Nanobody Variants Against a DUF2314 Domain-Containing Protein from Sphingomonas

The target was a DUF2314 domain-containing protein from an unclassified Sphingomonas.

Target sequence: MEAVNWSLDDGEELAALYPKTFLIAPRETRVRLEPGEYAKAIFRFPSAQHENGEAVERMWLIVHSNDNGRYIGRLANEPASKPDDLRLAHGAWIEFEARHIINWENASEESRAAVENPDADFWTGV

Starting nanobody, the first lead: QVQLQESGGGLVQAGGSLRLSCAVSGITKPLTQEYWYRQAPGKQRELVAIIQEGRPPRYADSAKGRFTISRDNTKNTVYLQMDNLKPEDTAVYYCNAEDALGEYWGQGTQVTVSS

Folding the sequences together gives this model.
Amino acid sequence: MEAVNWSLDDGEELAALYPKTFLIAPRETRVRLEPGEYAKAIFRFPSAQHENGEAVERMWLIVHSNDNGRYIGRLANEPASKPDDLRLAHGAWIEFEARHIINWENASEESRAAVENPDADFWTGV
Amino acid sequence: QVQLQESGGGLVQAGGSLRLSCAVSGITKPLTQEYWYRQAPGKQRELVAIIQEGRPPRYADSAKGRFTISRDNTKNTVYLQMDNLKPEDTAVYYCNAEDALGEYWGQGTQVTVSS
């Protein structure tokens, strides 16, 4: 995968720094997400819309594969701020790890179908 | 600080409808998405619906086809239209919103569906 100009915040580090206010699921849960399940991560990306040139947004990913807590998923959100790198968009393939996951949700019929069909309306429709 | 206030809950017979509202105030940064969750007694809180500007709403399987999330941007209010209600929809319903600074929760509104 080509180098990207965005990053994911380390949610395990944030939970350690703010143990009373930044709570995440146990690592045991975060390493075991299955295709179709949702993972939330904190995205940090360049954006000219912000004075400091950087946006920070919490966005959802649909898990497509899990190799012992090393994930490949697709971005299930459209960024609210316009990224300088337009590759960061709804449906983008994102590599992430268990340490980046700050929340999760169960799979749905829609998300399972979205995993099985890369051309599903979920990815190609508005 | 962002504040969320739910309303519109109540008692309704099975097959009936309710419309929940979530008034959002104190917005200083763009909200990225808004949610409805619910929690029945003795159960874990579960996601019901998600809305993000510019994308179709998404629903949990239990809500799909019966519930509709929407947003009125002029009133900064998120709605959950709940149709064909069932006793298993009985729960406290919470709205939740996010921005770059954090996430925010309402206090919840009780929905009770009698058979």
């Amino acid at each position: 995968m080509e180098a990207v100009n965005w990053s994911l915040d380390d949610g395990e580090e944030l939970a350690a720094l703010y143990p009373k206010t930044f709570l995440i699921a146990p690592r045991e849960t975060r390493v075991r997400l299955e295709p179709g399940e949702y993972a939330k991560a904190i995205f940090r990306f360049p954006s000219a819309q912000h004075e400091n040139g950087e946006a920070v947004e919490r966005m959802w990913l649909i898990v497509h594969s899990n190799d012992n807590g090393r994930y490949i998923g697709r971005l299930a959100n459209e960024p609210a701020s316009k990224p300088d790198d337009l590759r960061l968009a709804h449906g983008a393939w994102i590599e992430f790890e268990a340490r980046h996951i700050i929340n999760w949700e169960n799979a749905s019929e829609e998300s399972r179908a979205a995993v099985e069909n890369p051309d599903a309306d979920f990815w190609t429709g508005v | 600080q962002v504040q969320l206030q739910e309303s519109g809950g109540g008692l309704v017979q099975a097959g009936g409808s309710l419309r929940l509202s979530c008034a959002v105030s104190g917005i200083t940064k763009p909200l990225t998405q808004e949610y409805w969750y619910r929690q029945a007694p003795g159960k874990q809180r579960e996601l019901v619906a998600i809305i993000q500007e510019g994308r179709p709403p998404r629903y949990a399987d239990s809500a799909k086809g019966r519930f509709t999330i929407s947003r009125d941007n002029t009133k900064n209010t998120v709605y959950l239209q709940m149709d064909n209600l069932k006793p298993e929809d009985t729960a406290v319903y919470y709205c939740n919103a996010e921005d770059a600074l954090g996430e925010y929760w309402g206090q919840g509104t009780q929905v009770t569906v009698s058979s």

The structures and the binding outcomes described here were all computed, and none has been measured.

1. It would seem that R58Y left predicted affinity for the target much lower. Arg58 sits in CDR2 of the binder, where in the starting design its side chain lay against Phe122 of the target. The model gave no reliable placement for the tyrosine variant, so its new contacts cannot be read. Tyrosine is aromatic and could in principle sit beside a phenylalanine, but it lacks arginine's positive charge and length, and that loss may be what hurt. The starting design stayed the current lead.

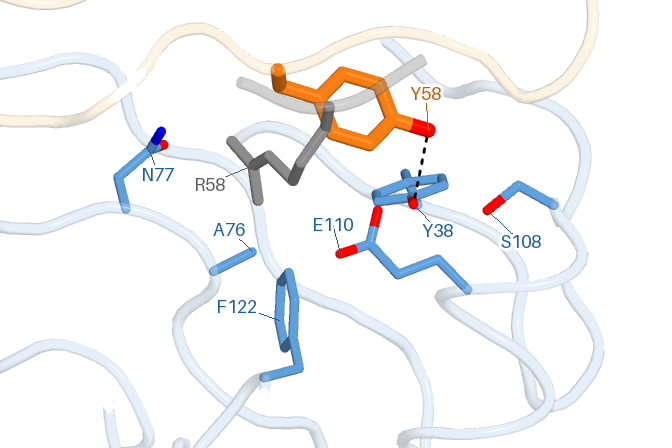
Close-up of R58Y, with the old side chain in gray, the new one in orange and target residues, including Ala76, Ser108 and Phe122, in blue. Only one of the repeated predictions is pictured each time, with dashes for its possible hydrogen bonds; the discussion ignores those that don't recur across predictions.

2. The T32Y variant was built from the current lead. Toward the target, it was predicted to be the weaker binder. Thr32 belongs to CDR1, and its small side chain rested on Ala80 of the target. With tyrosine there, the complex was not modelled with enough certainty to say what the new ring touched. A likely reason is size: tyrosine is far bulkier than threonine and may not have been accommodated beside Ala80. The mutation was not carried forward.

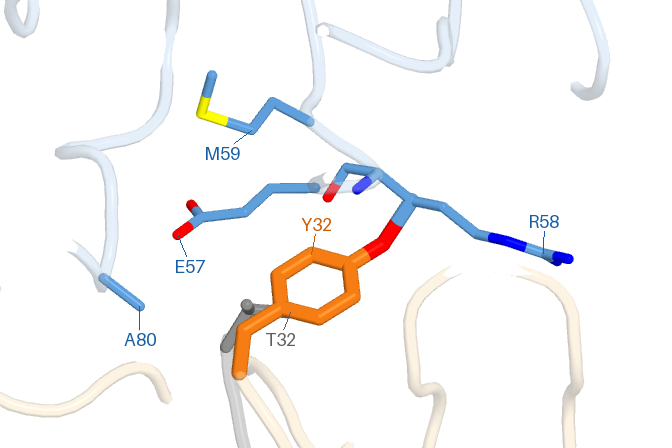
Close-up of T32Y, drawn with target residues Glu57, Arg58, Met59 and Ala80.

3. The R55G mutant should, by prediction, bind the target far less avidly than the current lead. Arg55, in CDR2, was one of the busiest residues of the binder. Its side chain lay along Glu78 and His90 of the target, hydrogen-bonded to His90, and formed another hydrogen bond to the backbone of Phe122. Glycine has no side chain, so none of these side-chain contacts could survive, which probably explains the large drop. The variant itself had no trustworthy pose. Arg55 was kept.

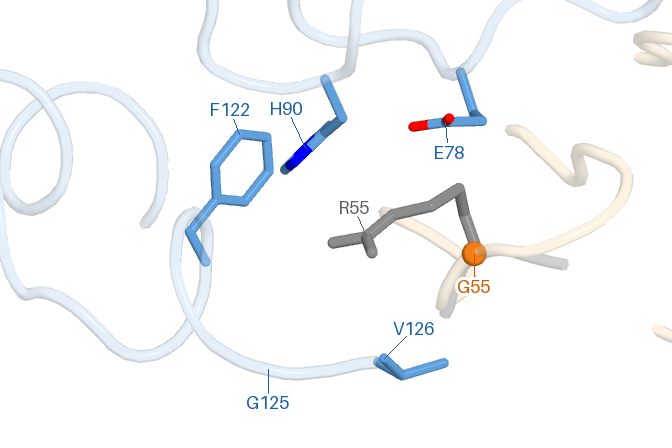
Close-up of R55G, with the variant laid onto the earlier design's pose beside target residues Glu78, His90 and Phe122.

4. When G102D was introduced into the current lead, predicted binding to the target was improved. Position 102 is in CDR3, close to Arg58 of the target. Glycine only grazed that arginine, and so did the aspartate that replaced it. Next door, however, the backbone of the binder's Leu101 gained a hydrogen bond to Arg58. The plainest inference is one of charge: a negative side chain suits the neighborhood of a positive one, even without a firm contact. G102D was carried forward, and the design containing it became the current lead.

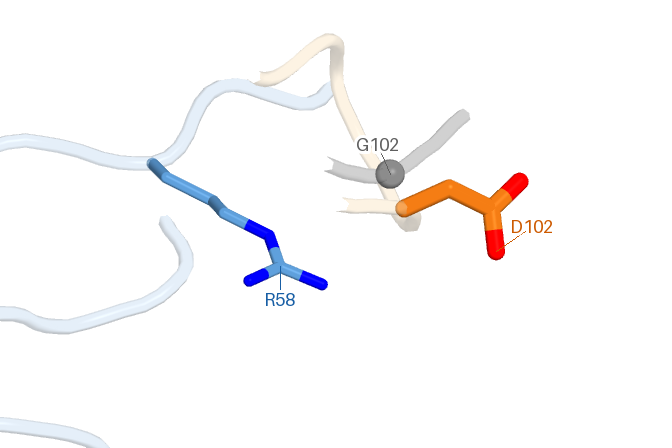
Close-up of G102D, drawn with target residue Arg58.

5. With T32Y engineered into this binder, now alongside Asp102, the target was expected to find it a looser partner. In this lead, Thr32 of CDR1 lay against Glu57 of the target. This time the variant could be modelled with confidence, and Tyr32 touched both Glu57 and Ala80. It therefore appeared to gain contact while losing predicted strength, and the contacts do not explain why. The result does agree with the earlier test of the same mutation, so threonine remained at this position.

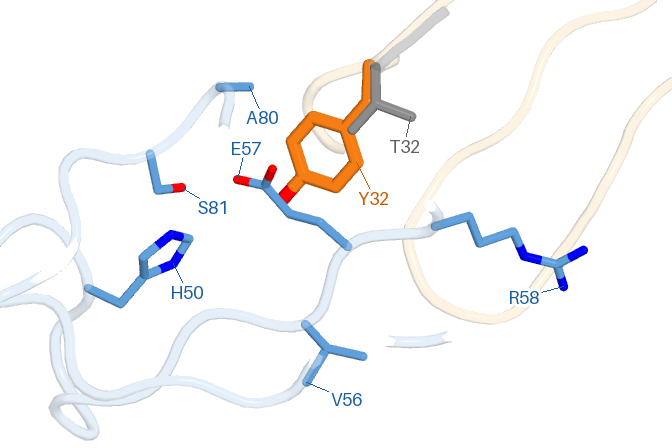
Close-up of T32Y, drawn with target residues including Glu57, Arg58 and Ala80.

6. Here E98D was examined. Predicted binding to the target was enhanced by it. Glu98, in CDR3, formed a salt bridge with Lys40 of the target and lay against Arg58. Aspartate carries the same negative charge on a side chain one carbon shorter, and it kept both contacts. Elsewhere, the binder's Thr32 gained a hydrogen bond to Glu57, and its Gln52 came to rest on Glu78. Perhaps the shorter acid let the surrounding loops settle more closely, though the contacts only hint at this. E98D was carried forward into a new current lead.

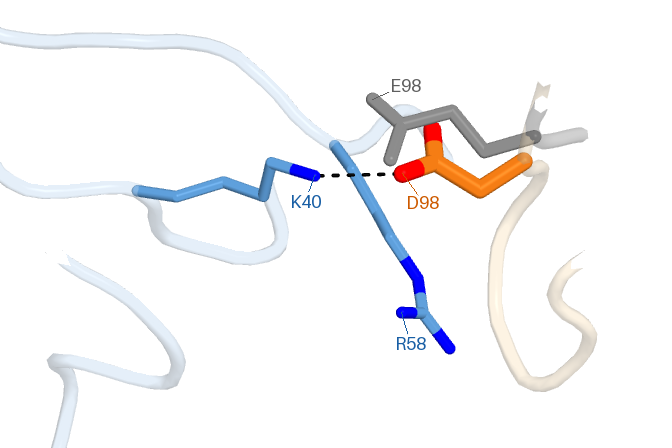
Close-up of E98D, drawn with target residues Lys40 and Arg58.

7. It would seem that P56K left predicted affinity for the target about where it was. Pro56, in CDR2, made no lasting contact with the target in this lead, and Lys56 did little more than brush Val126. Around it, the binder's Tyr37 gained a hydrogen bond to Glu105, while Arg55 lost its hydrogen bond to the backbone of Phe122 and Glu103 lost a salt bridge with Arg58. The position probably lies too far out for its side chain to matter much. The lead was unchanged.

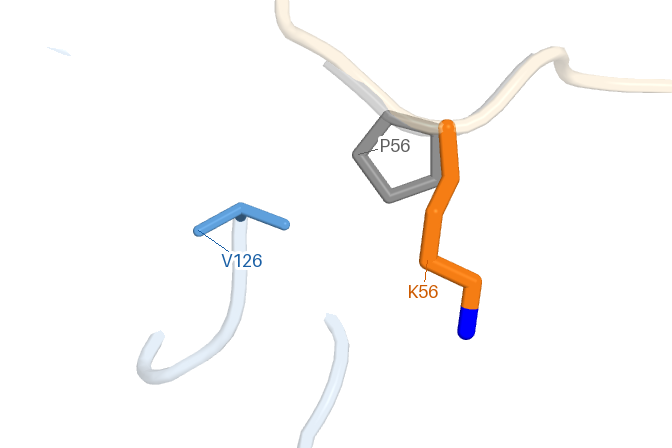
Close-up of P56K, drawn with target residue Val126.

8. The I50V/A100N/D102Y variant was built from the current lead. Toward the target, it was predicted to be the weaker binder. Ile50, in CDR2, had made only slight contact with Trp60 of the target, and Val50 made none that lasted. In CDR3, Asn100 still lay against Val56 as Ala100 had, but the backbone hydrogen bond from this position to Arg58 was gone. Tyr102 grazed Arg58 much as Asp102 had. Removing the negative charge at 102 may have contributed, but with three mutations made together the blame cannot be divided. None was carried forward.

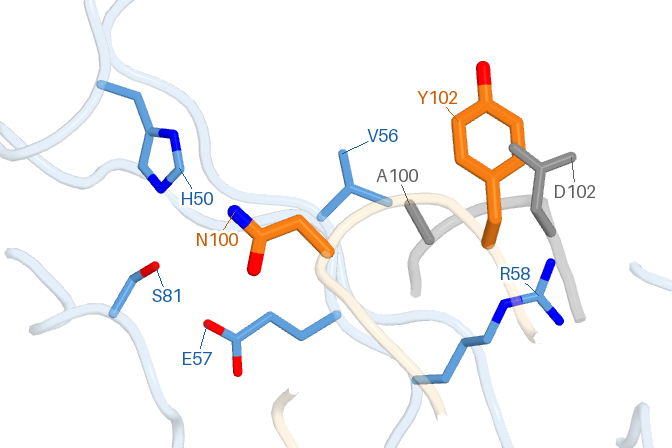
Close-up of A100N and D102Y, with the old binder laid onto the new pose and target residues including Val56, Glu57 and Arg58.

9. The L101Y mutant should, by prediction, bind the target less avidly than the current lead. Leu101, in CDR3, pressed against Leu14 of the target, and its backbone was hydrogen-bonded to Arg58. Tyr101 kept both contacts and added more: side-chain hydrogen bonds to Asp9 and Arg44, and packing against Ile42 and Val56. On contacts alone this should have looked like a gain, so they do not account for the result. It is a useful warning that a longer list of contacts need not mean a better predicted binder. Leucine was kept.

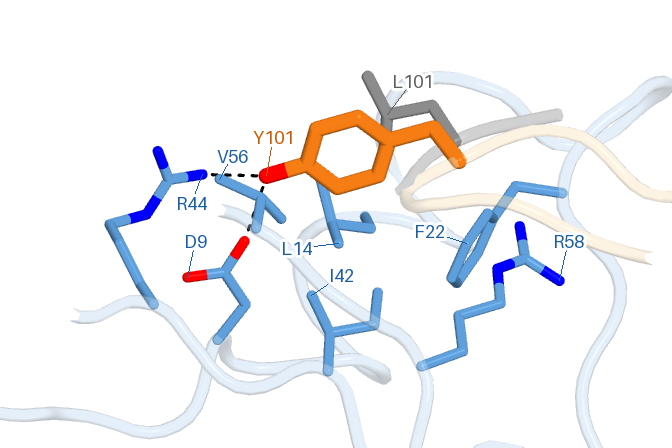
Close-up of L101Y, drawn with target residues including Asp9, Leu14, Arg44 and Arg58.

10. When Y35F was introduced into the current lead, predicted binding to the target was greatly weakened. Tyr35, in CDR1, was hydrogen-bonded to Lys40 and Trp60 of the target while its ring lay against Trp60. Phenylalanine keeps the aromatic ring but lacks the hydroxyl group, so its side chain cannot make those hydrogen bonds. Their loss is the likely reason for so large a fall from so small a change. No dependable pose was available to show where Phe35 went. Tyrosine stayed.

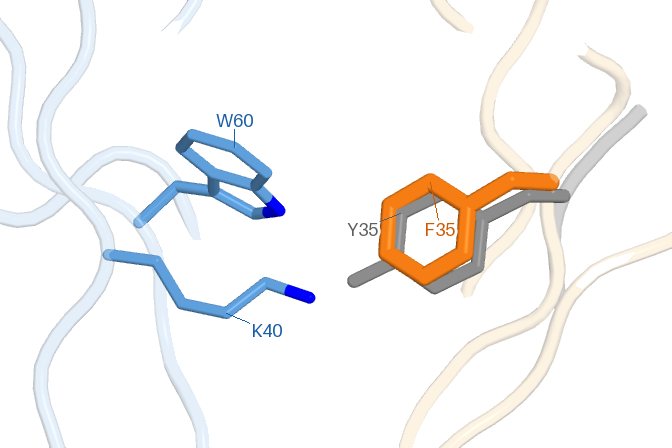
Close-up of Y35F, drawn with target residues Lys40 and Trp60.

11. With E53Y/G54N/P56K engineered into this binder, the target was expected to find it a much tighter partner. All three positions are in CDR2, and none had a lasting contact beforehand. Tyr53 now lay across Pro79 and Ala80 of the target, Asn54 just reached Glu78, and Lys56 brushed Val126. Nearby, Gln52 exchanged its contacts with Asn77 and Glu78, including a hydrogen bond to the backbone of Glu78, for one to the backbone of Ala76. An aromatic ring suits a nonpolar patch better than a charged glutamate does, so Tyr53 is a plausible contributor. P56K alone had changed little in this same lead, but E53Y and G54N were never separated. All three were carried forward in a new current lead.

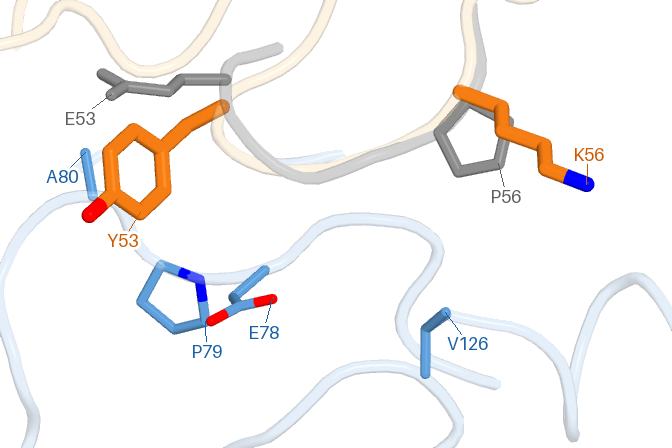
Close-up of E53Y and P56K, drawn with target residues Glu78, Pro79, Ala80 and Val126.

12. Here P30T/N54K/A100F was examined. Predicted binding to the target was diminished by it. Pro30, in CDR1, had only skimmed Ala80 of the target, and Asn54, in CDR2, had only skimmed Glu78; their replacements made no lasting contact at all. In CDR3, Phe100 lay against Val56, just as the smaller Ala100 had. Meanwhile the binder's Thr32 moved onto Ala80 and lost its hydrogen bond to Glu57. That lost polar contact may be part of the answer, but the three mutations cannot be told apart. The lead was unchanged.

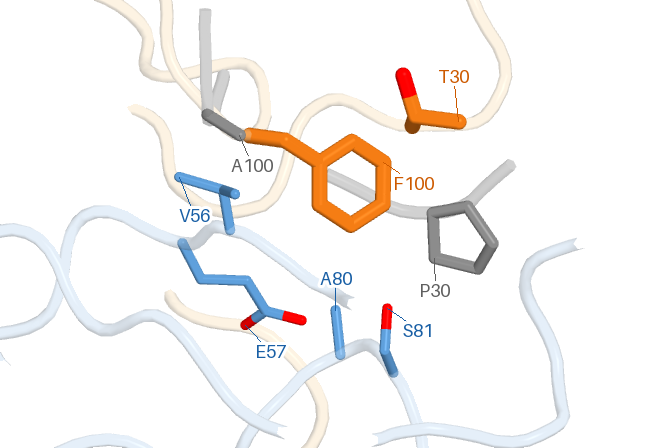
Close-up of A100F and P30T, drawn with target residues including Val56, Glu57 and Ala80.

13. It would seem that D98Y left predicted affinity for the target much lower. Asp98, in CDR3, held a salt bridge with Lys40 of the target and lay against Arg58. Tyrosine is larger and carries no negative charge, so it cannot form that salt bridge, and this is the likeliest cause of the fall. The variant's own contacts could not be modelled with confidence. Because size and charge changed together, this mutation alone does not show which mattered more. Aspartate was kept.

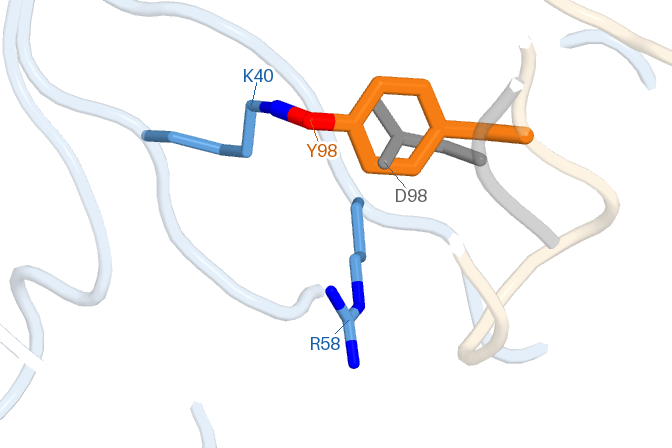
Close-up of D98Y, drawn with target residues Lys40 and Arg58.

14. The K29T variant was built from the current lead. Toward the target, it was predicted to be the weaker binder. Lys29, in CDR1, lay along His50 of the target, and the shorter Thr29 had no steady contact. Thr32 also lost its hydrogen bond to Glu57. Against this, the binder's Tyr37 gained a hydrogen bond to Glu105, Tyr53 touched Glu78, and Glu103 formed a salt bridge with Lys40. These gains evidently did not compensate in the prediction, perhaps because threonine is too short to replace lysine's reach. Lys29 stayed.

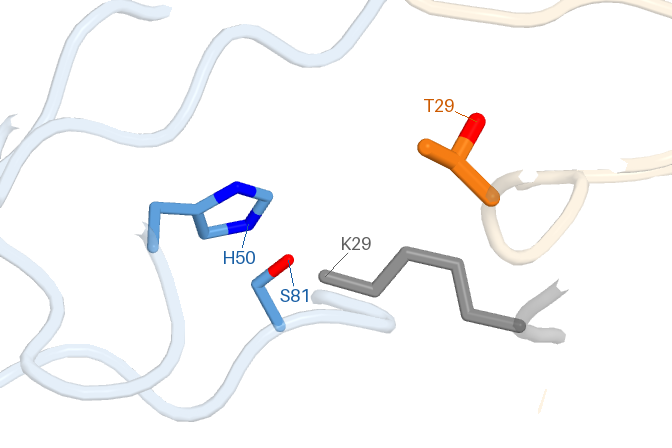
Close-up of K29T, drawn with target residues His50 and Ser81.

15. The D98N mutant should, by prediction, bind the target far less avidly than the current lead. Asparagine is almost the same size as aspartate but is neutral, which makes this a cleaner test of the position than tyrosine was. The salt bridge from Asp98 to Lys40 of the target cannot form without the negative charge, and the contact with Arg58 loses its attraction between opposite charges. Charge, more than size, therefore seems to be what matters here. Again the variant lacked a reliable pose, and aspartate remained.

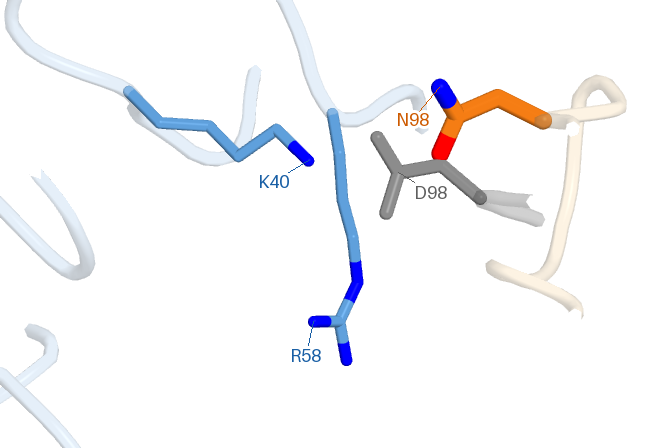
Close-up of D98N, drawn with target residues Lys40 and Arg58.

16. When R55L was introduced into the current lead, predicted binding to the target was left essentially unchanged. Arg55, in CDR2, lay against Glu78 and His90 of the target and was hydrogen-bonded to the backbone of Phe122 and Gly125. Leucine gave up those hydrogen bonds but still covered Glu78 and His90, and it reached Asn77 as well. Its nonpolar bulk may have made up for the lost polar contacts. With no predicted gain, the mutation was not carried forward.

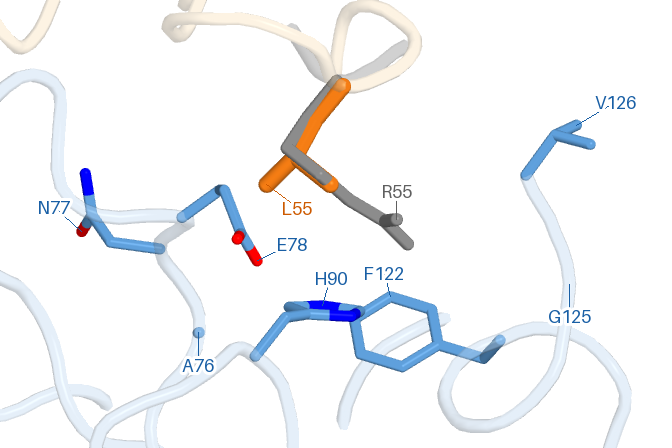
Close-up of R55L, drawn with target residues including Asn77, Glu78, His90 and Phe122.

The best design overall was the lead formed by E53Y/G54N/P56K on top of G102D and E98D, predicted to bind far better than the starting nanobody.

Final sequence: QVQLQESGGGLVQAGGSLRLSCAVSGITKPLTQEYWYRQAPGKQRELVAIIQYNRKPRYADSAKGRFTISRDNTKNTVYLQMDNLKPEDTAVYYCNADDALDEYWGQGTQVTVSS

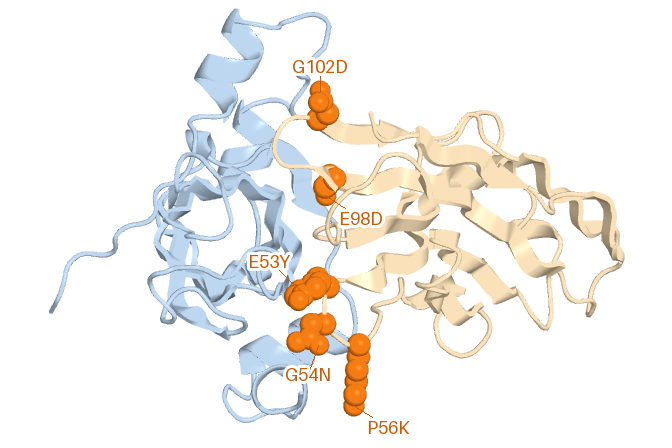
The whole final complex, with the target in pale blue, the binder in pale orange and the side chains that differ from the start as orange spheres.

What does this target want from a binder? The predictions favor, first, a negative charge in CDR3 facing the target's Lys40 and Arg58. At position 98, aspartate was preferred to glutamate, and the neutral asparagine and tyrosine both fared far worse. Aspartate at 102 was also favored over glycine.

In CDR1, the predictions favor Tyr35 with its hydroxyl group intact, beside Lys40 and Trp60 of the target. They also favor a small Thr32 over tyrosine, and a long Lys29 that can reach His50.

In CDR2, position 55 needs a side chain with some bulk against Glu78 and His90: arginine and leucine looked equivalent, while glycine, tried in the starting design, did badly. Arg58 was strongly preferred to tyrosine. Tyrosine at 53 appears to suit the nonpolar patch of Pro79 and Ala80, although it was tested only together with neighboring changes. Position 56 seems tolerant.

What the predictions advise against is neutralizing residue 98, stripping the hydroxyl from Tyr35, emptying position 55, and enlarging residues 32 or 101 merely to collect contacts. Positions 30, 50, 54 and 100 were changed only in combinations, so their individual preferences remain open.